Designing a minibinder against Alicyclobacillus YmcA

Target, the cell fate regulator YmcA: MDRNELWAEAEELADLLLKCPEIEAYLEAEASLREDAAAQAKMARLRELQEEIGTFQARQVPEAYYAHLIQEAESLLDELEKIPIVQAFLEAQQAVNDLLQEVTDRLAAAVRQRMHPHPPVQGTHTDHPPPSI

Starting binder, 93 residues: EEEEESEEEEEEEKYLFFIVFLILVAIAIAIYLKTGSFSTFIFIFFNVFLNLAELYAKLTGEGGDDVKEFKEAWQKNGFRGAIRLALRSLRRR

The site is almost entirely helical. Binder helix 1 lies against a nonpolar surface that includes target Ala10, Leu13, Ala14, Leu107 and Val111. Helices 2 and 3 meet a more mixed patch around target Tyr26, Asn97 and Gln101, while helix 4 reaches target Leu77 and its acidic neighbors. All structures and binding outcomes here are computed, and none is measured.

Each variant is made from the best design so far, the incumbent, and compared with it. Mutations are always in the binder, and target residues are marked as such.

Do Glu13 to Ile and Leu90 to Ile leave the binder holding the target better or worse than the incumbent?

Result: Neither; predicted binding is about equal, so the starting design stays. Position 13 gives up a salt bridge to target Arg112, while Ile90 keeps target Gln57 and adds Ile53 and Tyr66. The loss and gain may cancel, or both may matter little.

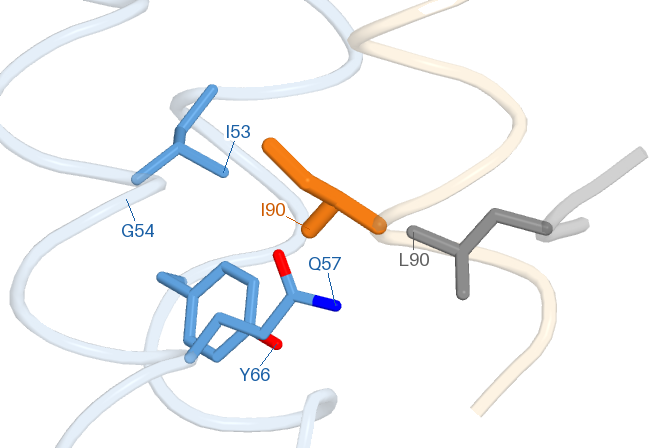
Leu90 to Ile near target Ile53, Gln57 and Tyr66, with the old binder laid onto the new pose, the old side chain gray, the new one orange and target residues blue. Only one of the repeated predictions is pictured each time, with dashes for its possible hydrogen bonds; a bond that most other predictions lack is treated as absent in the text.

What happens to binding with Phe17 to Met, Lys34 to Asn, Ser37 to Asn and Phe43 to Tyr?

Result: It is predicted to fall, and no reliable pose emerges. In the incumbent, Lys34 pairs with target Glu11 and Asp15, Ser37 hydrogen-bonds to target Glu30, and Phe43 rests against target Tyr26 and Val96. Disturbing any of these could be responsible.

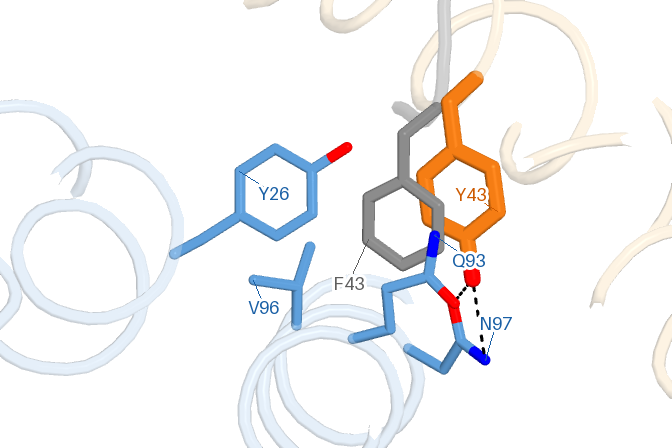
Phe43 to Tyr, with target Tyr26, Gln93, Val96 and Asn97.

Are Phe17 to His and Arg84 to Tyr harmful or helpful to the complex?

Result: Harmful in the prediction, which leaves the binder's placement uncertain. Phe17 has no steady contact to lose, but Arg84 forms salt bridges with target Asp78 and Glu81. Neutral tyrosine cannot replace that charge, which may explain the decline.

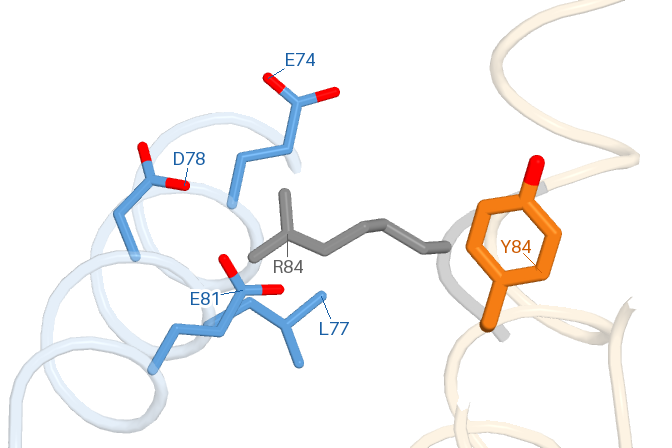
Arg84 to Tyr, with target Leu77, Asp78 and Glu81.

Is binding better or worse with Ala30 to Ile and Ile83 to Phe?

Result: Better, as modelled, and this variant becomes the incumbent. Ala30 only grazes the target, whereas Ile30 packs against target Trp7, Ala10, Glu11 and Ala14. On helix 4, Phe83 extends beyond target Gln50 to Leu46, Ile53, Ala73 and Leu77. Both larger side chains seem to fill spare room, though their contributions cannot be separated.

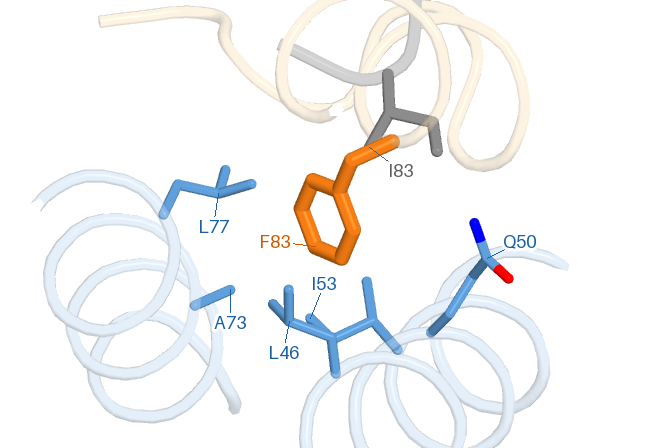
Ile83 to Phe, with target Leu46, Gln50, Ile53, Ala73 and Leu77.

How does binding respond to Glu54 to Asp, Leu59 to Phe, Ala82 to Phe and Ala86 to Ile?

Result: It is expected to drop. Phe59 settles against target Arg112, but the other new side chains find no steady partner. Elsewhere, Lys71 loses its hydrogen bond to target Gln101 and Phe79 leaves target Phe89, so the added bulk may disturb more than it contributes.

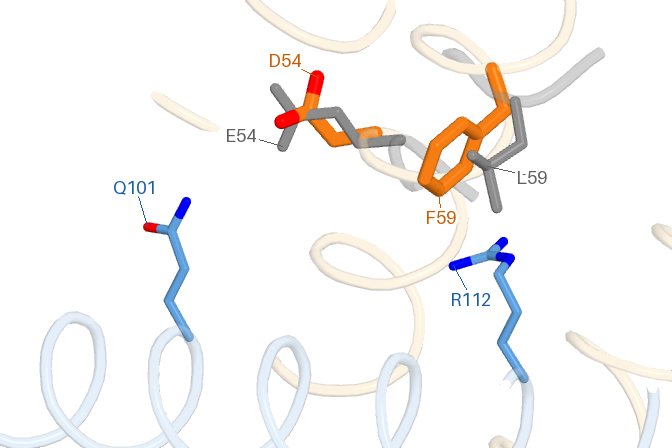
Leu59 to Phe and Glu54 to Asp, with target Gln101 and Arg112.

Do Leu24 to Phe and Gln75 to Gly harm or help the complex?

Result: They harm it greatly, by prediction. Phe24 retains target Thr104 and Leu107 and adds Val103, while Gly75 loses the packing and backbone hydrogen bond that glutamine makes with target Asn97. Glycine may also loosen helix 3, and the ring may fit poorly despite touching more.

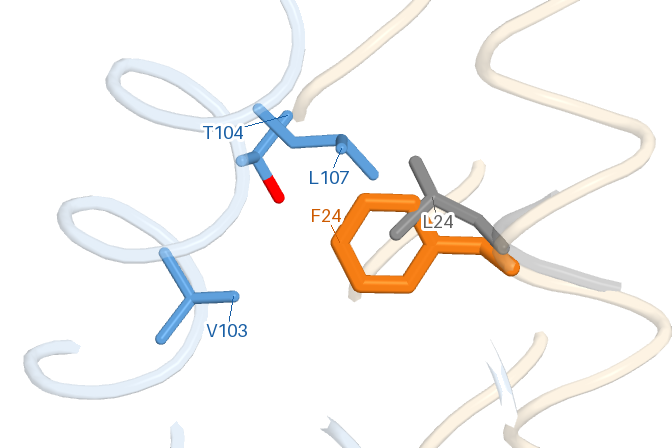
Leu24 to Phe, with target Val103, Thr104 and Leu107.

With Ile27 to Ala and Gln75 to Arg, does the variant bind the target better or worse than the incumbent?

Result: Predicted binding is better, and both mutations carry forward. Ala27 still meets target Ala10, Leu13 and Ala14, suggesting that a methyl group is enough there. Arg75 stays against target Asn97 and gains a salt bridge to target Asp98 and a backbone hydrogen bond with target Gln94.

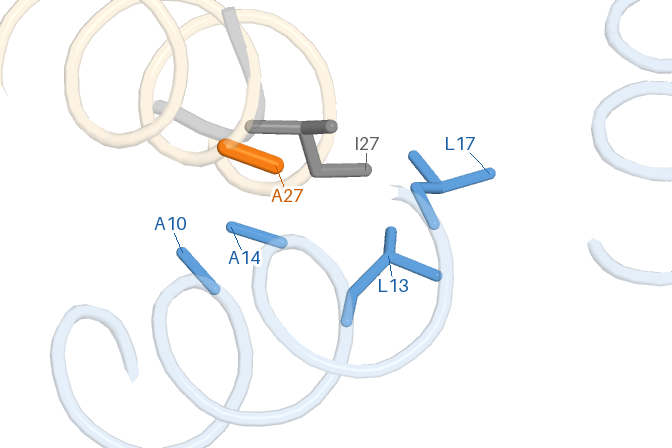
Ile27 to Ala, with target Ala10, Leu13 and Ala14.

What becomes of binding with Leu24 to Phe, Ile31 to Gln, Asn77 to Ser and Arg84 to Trp?

Result: It is predicted to fall sharply. Polar Gln31 gives up isoleucine's packing against target Ala14, Leu17 and Leu18, a plausible cost. Ser77 makes no steady contact, and new contacts from Phe24 to target Leu13 and Trp84 to target Ile70 do not rescue the design. Phe24 again accompanies a large loss, though never alone.

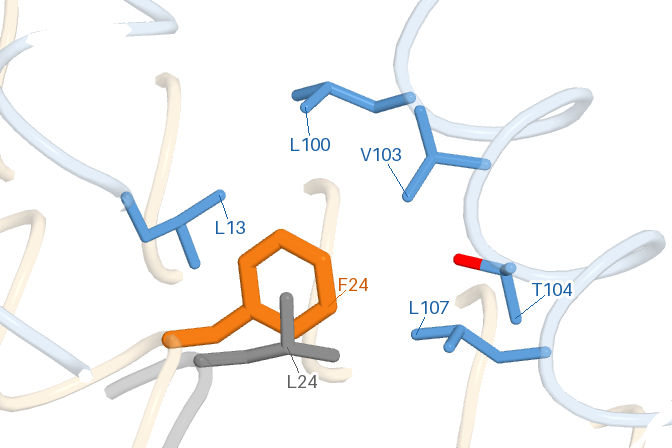
Leu24 to Phe, with target Leu13, Val103 and Leu107.

Are Glu12 to Asp, Ile30 to Thr, Ile31 to Leu and Lys71 to Glu harmful or helpful?

Result: Very harmful, as computed, with no dependable pose to inspect. The incumbent's two isoleucines cover the target helix from Trp7 to Leu18, and Lys71 hydrogen-bonds to target Gln101. The mutations may weaken both areas at once.

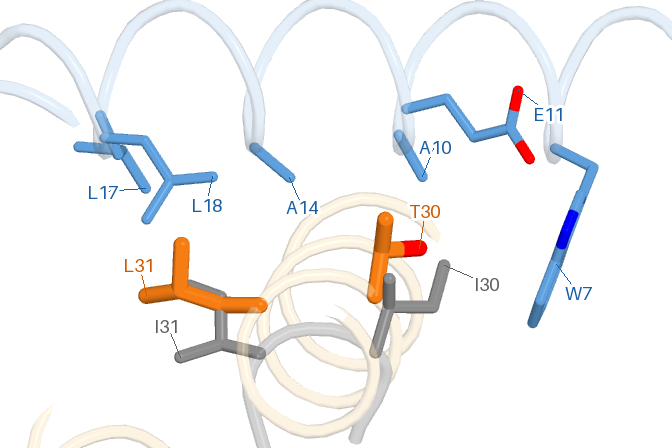
Ile30 to Thr and Ile31 to Leu, with target Trp7, Ala14, Leu17 and Leu18.

Does the design bind better or worse with Ala26 to Gly and Asn77 to Gly?

Result: Better, according to the prediction, making this the new incumbent. Gly26 loses alanine's packing against target Trp7, and Gly77 has no steady contact, so their own contacts do not explain the gain. Elsewhere, Tyr15 gains a hydrogen bond to the backbone of target Met1 and Ile19 meets target Leu6, perhaps because helix 1 settles differently.

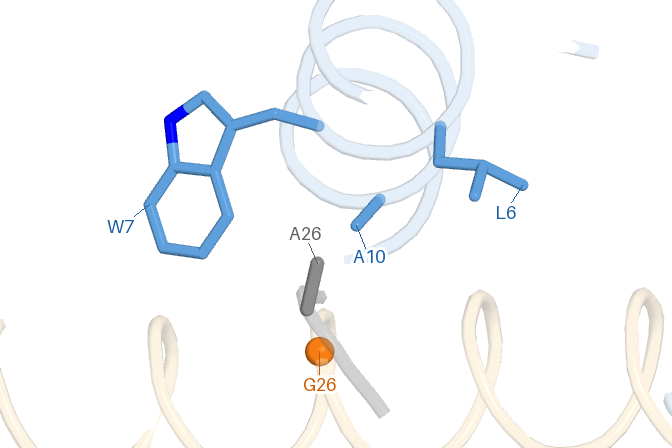
Ala26 to Gly, with target Leu6, Trp7 and Ala10.

What happens to binding with Ala27 to Met, Ser37 to Tyr, Asn51 to Thr and Arg75 to Thr?

Result: Modelled binding drops steeply. Met27 reaches target Leu17 and Tyr37 meets target Leu27, but several polar links vanish: Ser37 to target Glu30, Asn51 to the backbone of target Leu100, and Arg75 to target Gln94 and Asp98. Extra packing appears a poor substitute for them.

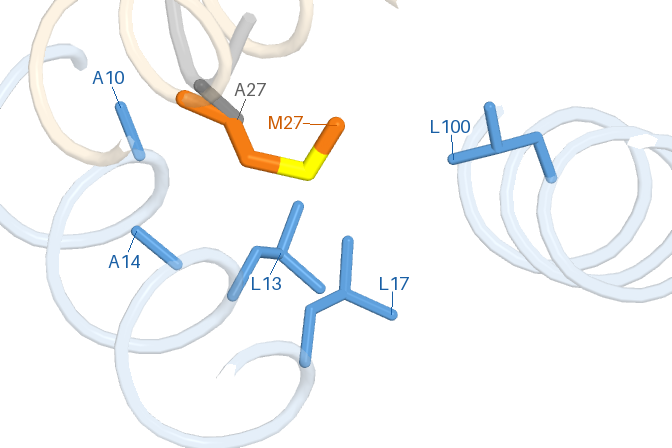
Ala27 to Met, with target Ala10, Leu13, Ala14 and Leu17.

Do Phe43 to Met and Ala82 to Lys harm or help the complex?

Result: Neither; the prediction is roughly neutral and the incumbent stays. Met43 loses target Gln93 but keeps Tyr26 and Val96, while Lys82 only brushes target Gln93. A long nonpolar side chain can apparently stand in for the ring.

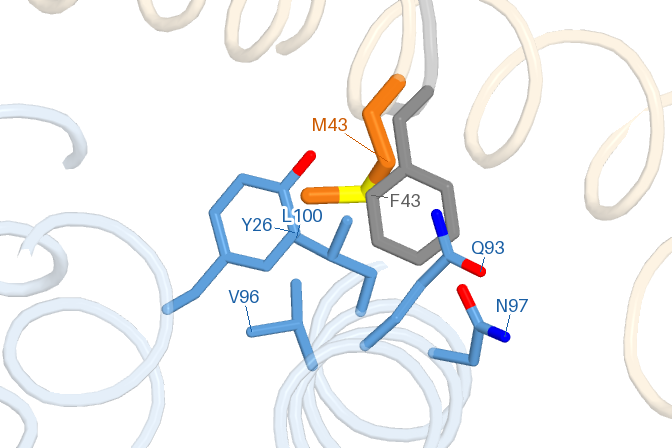
Phe43 to Met, with target Tyr26, Gln93 and Val96.

Is binding better or worse with Glu13 to Arg, Ile30 to Val, Ile44 to Lys and Ala86 to Ser?

Result: Far worse in the prediction, which yields no trustworthy pose. Lys44 puts a charge where isoleucine lies against target Leu100, a likely penalty. The variant also trims the well-packed Ile30 and adds polarity where Ala86 meets target Gln50. Glu13 has no steady contact in the incumbent.

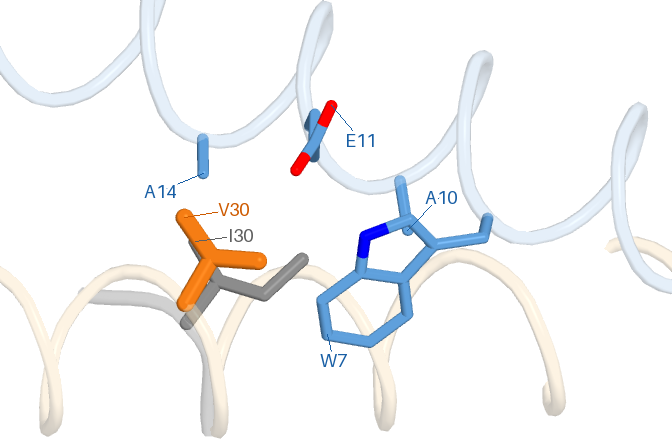
Ile30 to Val, with target Trp7, Ala10, Glu11 and Ala14.

How does binding change with Glu12 to Lys and Phe43 to Ala?

Result: It is expected to fall a long way. Ala43 scarcely reaches target Tyr26 and loses Gln93 and Val96. Given the tolerance for methionine, this suggests that position 43 needs nonpolar bulk. Lys12 may share the blame, since it loses contact with target Met115 and the hydrogen bond to target His116.

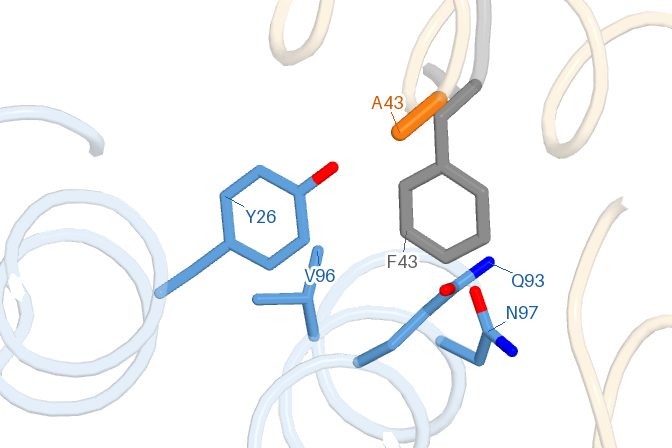
Phe43 to Ala, with target Tyr26, Gln93 and Val96.

Are Thr40 to Arg and Asn47 to Arg harmful or helpful?

Result: Very harmful, as modelled, and the binder cannot be placed with confidence. In the incumbent, Thr40 sits against target Tyr26 and Leu27, while Asn47 hydrogen-bonds to target Asn97 and touches Leu100. Long, charged side chains may not fit this face of helix 2.

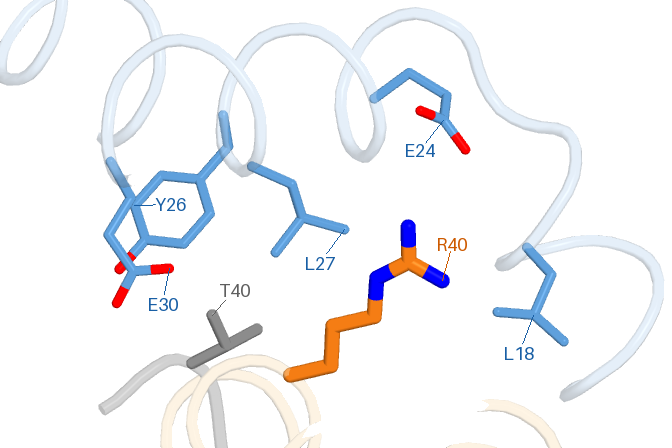
Thr40 to Arg, with target Tyr26, Leu27 and Glu30.

Does the variant with Ile23 to Val and Asn51 to Pro bind the target better or worse than the incumbent?

Result: Predicted binding is far worse. Val23 keeps target Glu9 but loses Leu6 and Leu107. Pro51 loses the hydrogen bond to the backbone of target Leu100 and may distort helix 2. Consistent with a wider disturbance, Leu24 and Leu52 leave target Thr104, and Lys71 loses its bond to target Gln101.

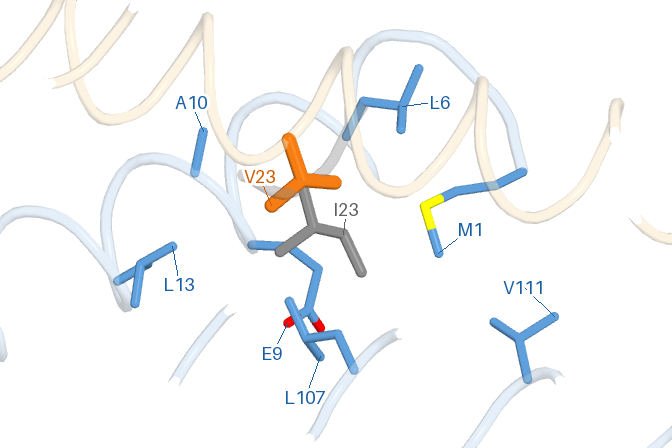
Ile23 to Val, with target Leu6, Glu9 and Leu107.

What happens to binding with Ala27 to Val and Phe79 to Lys?

Result: Computed binding goes down. Val27 touches the same target residues as alanine, whereas Lys79 abandons the ring's contacts with target Met43, Val86, Phe89 and Leu90. A charge facing that nonpolar patch seems the likelier cause, though crowding by valine remains possible.

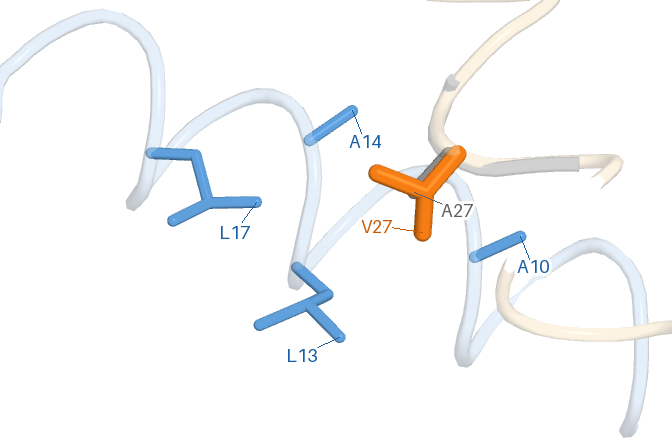
Ala27 to Val, with target Ala10, Leu13 and Ala14.

Do Glu13 to Ile, Trp74 to Phe, Arg80 to Met and Ala86 to Lys harm or help the complex?

Result: They help, by prediction, and all four are kept. Met80 gives up salt bridges to target Glu74, Asp78 and Glu81 but lies against target Leu77 and Leu80, suitable partners for its nonpolar chain. Phe74 gains a backbone hydrogen bond with target Asn97, Lys86 hydrogen-bonds to target Gln57, and Ile13 has no steady contact. No single mutation can take the credit.

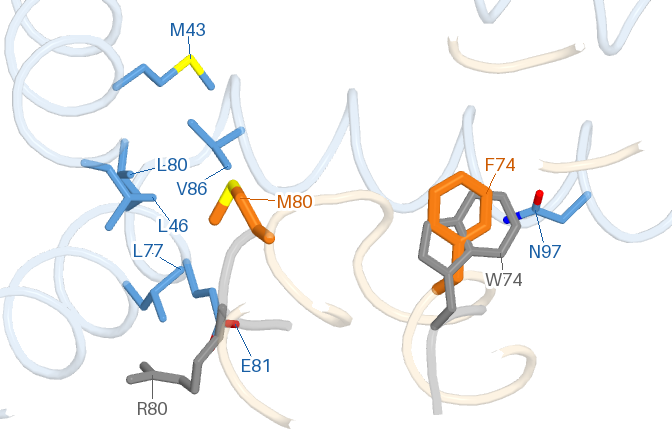
Arg80 to Met and Trp74 to Phe near target Leu77, Leu80 and Asn97, with the old binder laid onto the new pose.

This variant is the overall best, with a confidently modelled interface and far better predicted binding than the start. It carries Ile13, Gly26, Ala27, Ile30, Phe74, Arg75, Gly77, Met80, Phe83 and Lys86.

Final binder: EEEEESEEEEEEIKYLFFIVFLILVGAAIIIYLKTGSFSTFIFIFFNVFLNLAELYAKLTGEGGDDVKEFKEAFRKGGFMGAFRLKLRSLRRR

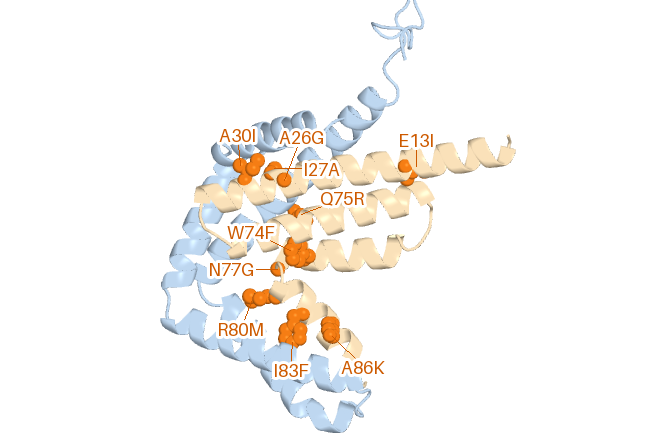
The whole final complex, with the target pale blue, the binder pale orange and side chains that differ from the start as orange spheres.

Because every variant combines mutations, this target's preferences are inferences. On helix 1, the predictions favor an aliphatic face: Leu16, Val20, Ile23 and Leu24 along the target surface around Leu107 and Val111, and Ile30 and Ile31 around target Ala14, with small residues at 26 and 27. On helix 2, they favor compact Thr40, phenylalanine or methionine at 43, nonpolar Ile44, and asparagines at 47 and 51 to hydrogen-bond with target Asn97 and the backbone of Leu100.

On helix 3, the predictions favor Lys71 facing target Gln101 and Arg75 facing target Asp98. On helix 4, they favor nonpolar residues at 79, 80 and 83, Lys86 near target Gln57, and Arg84 beside the target's acidic residues, along with Arg91 in the loop that follows. They argue against charges at 40, 44, 47 and 79, an aromatic ring at 24, smaller or more polar residues at 23, 30 and 31, alanine at 43, and proline at 51. Added packing tends to be disfavored when it costs the central hydrogen bonds.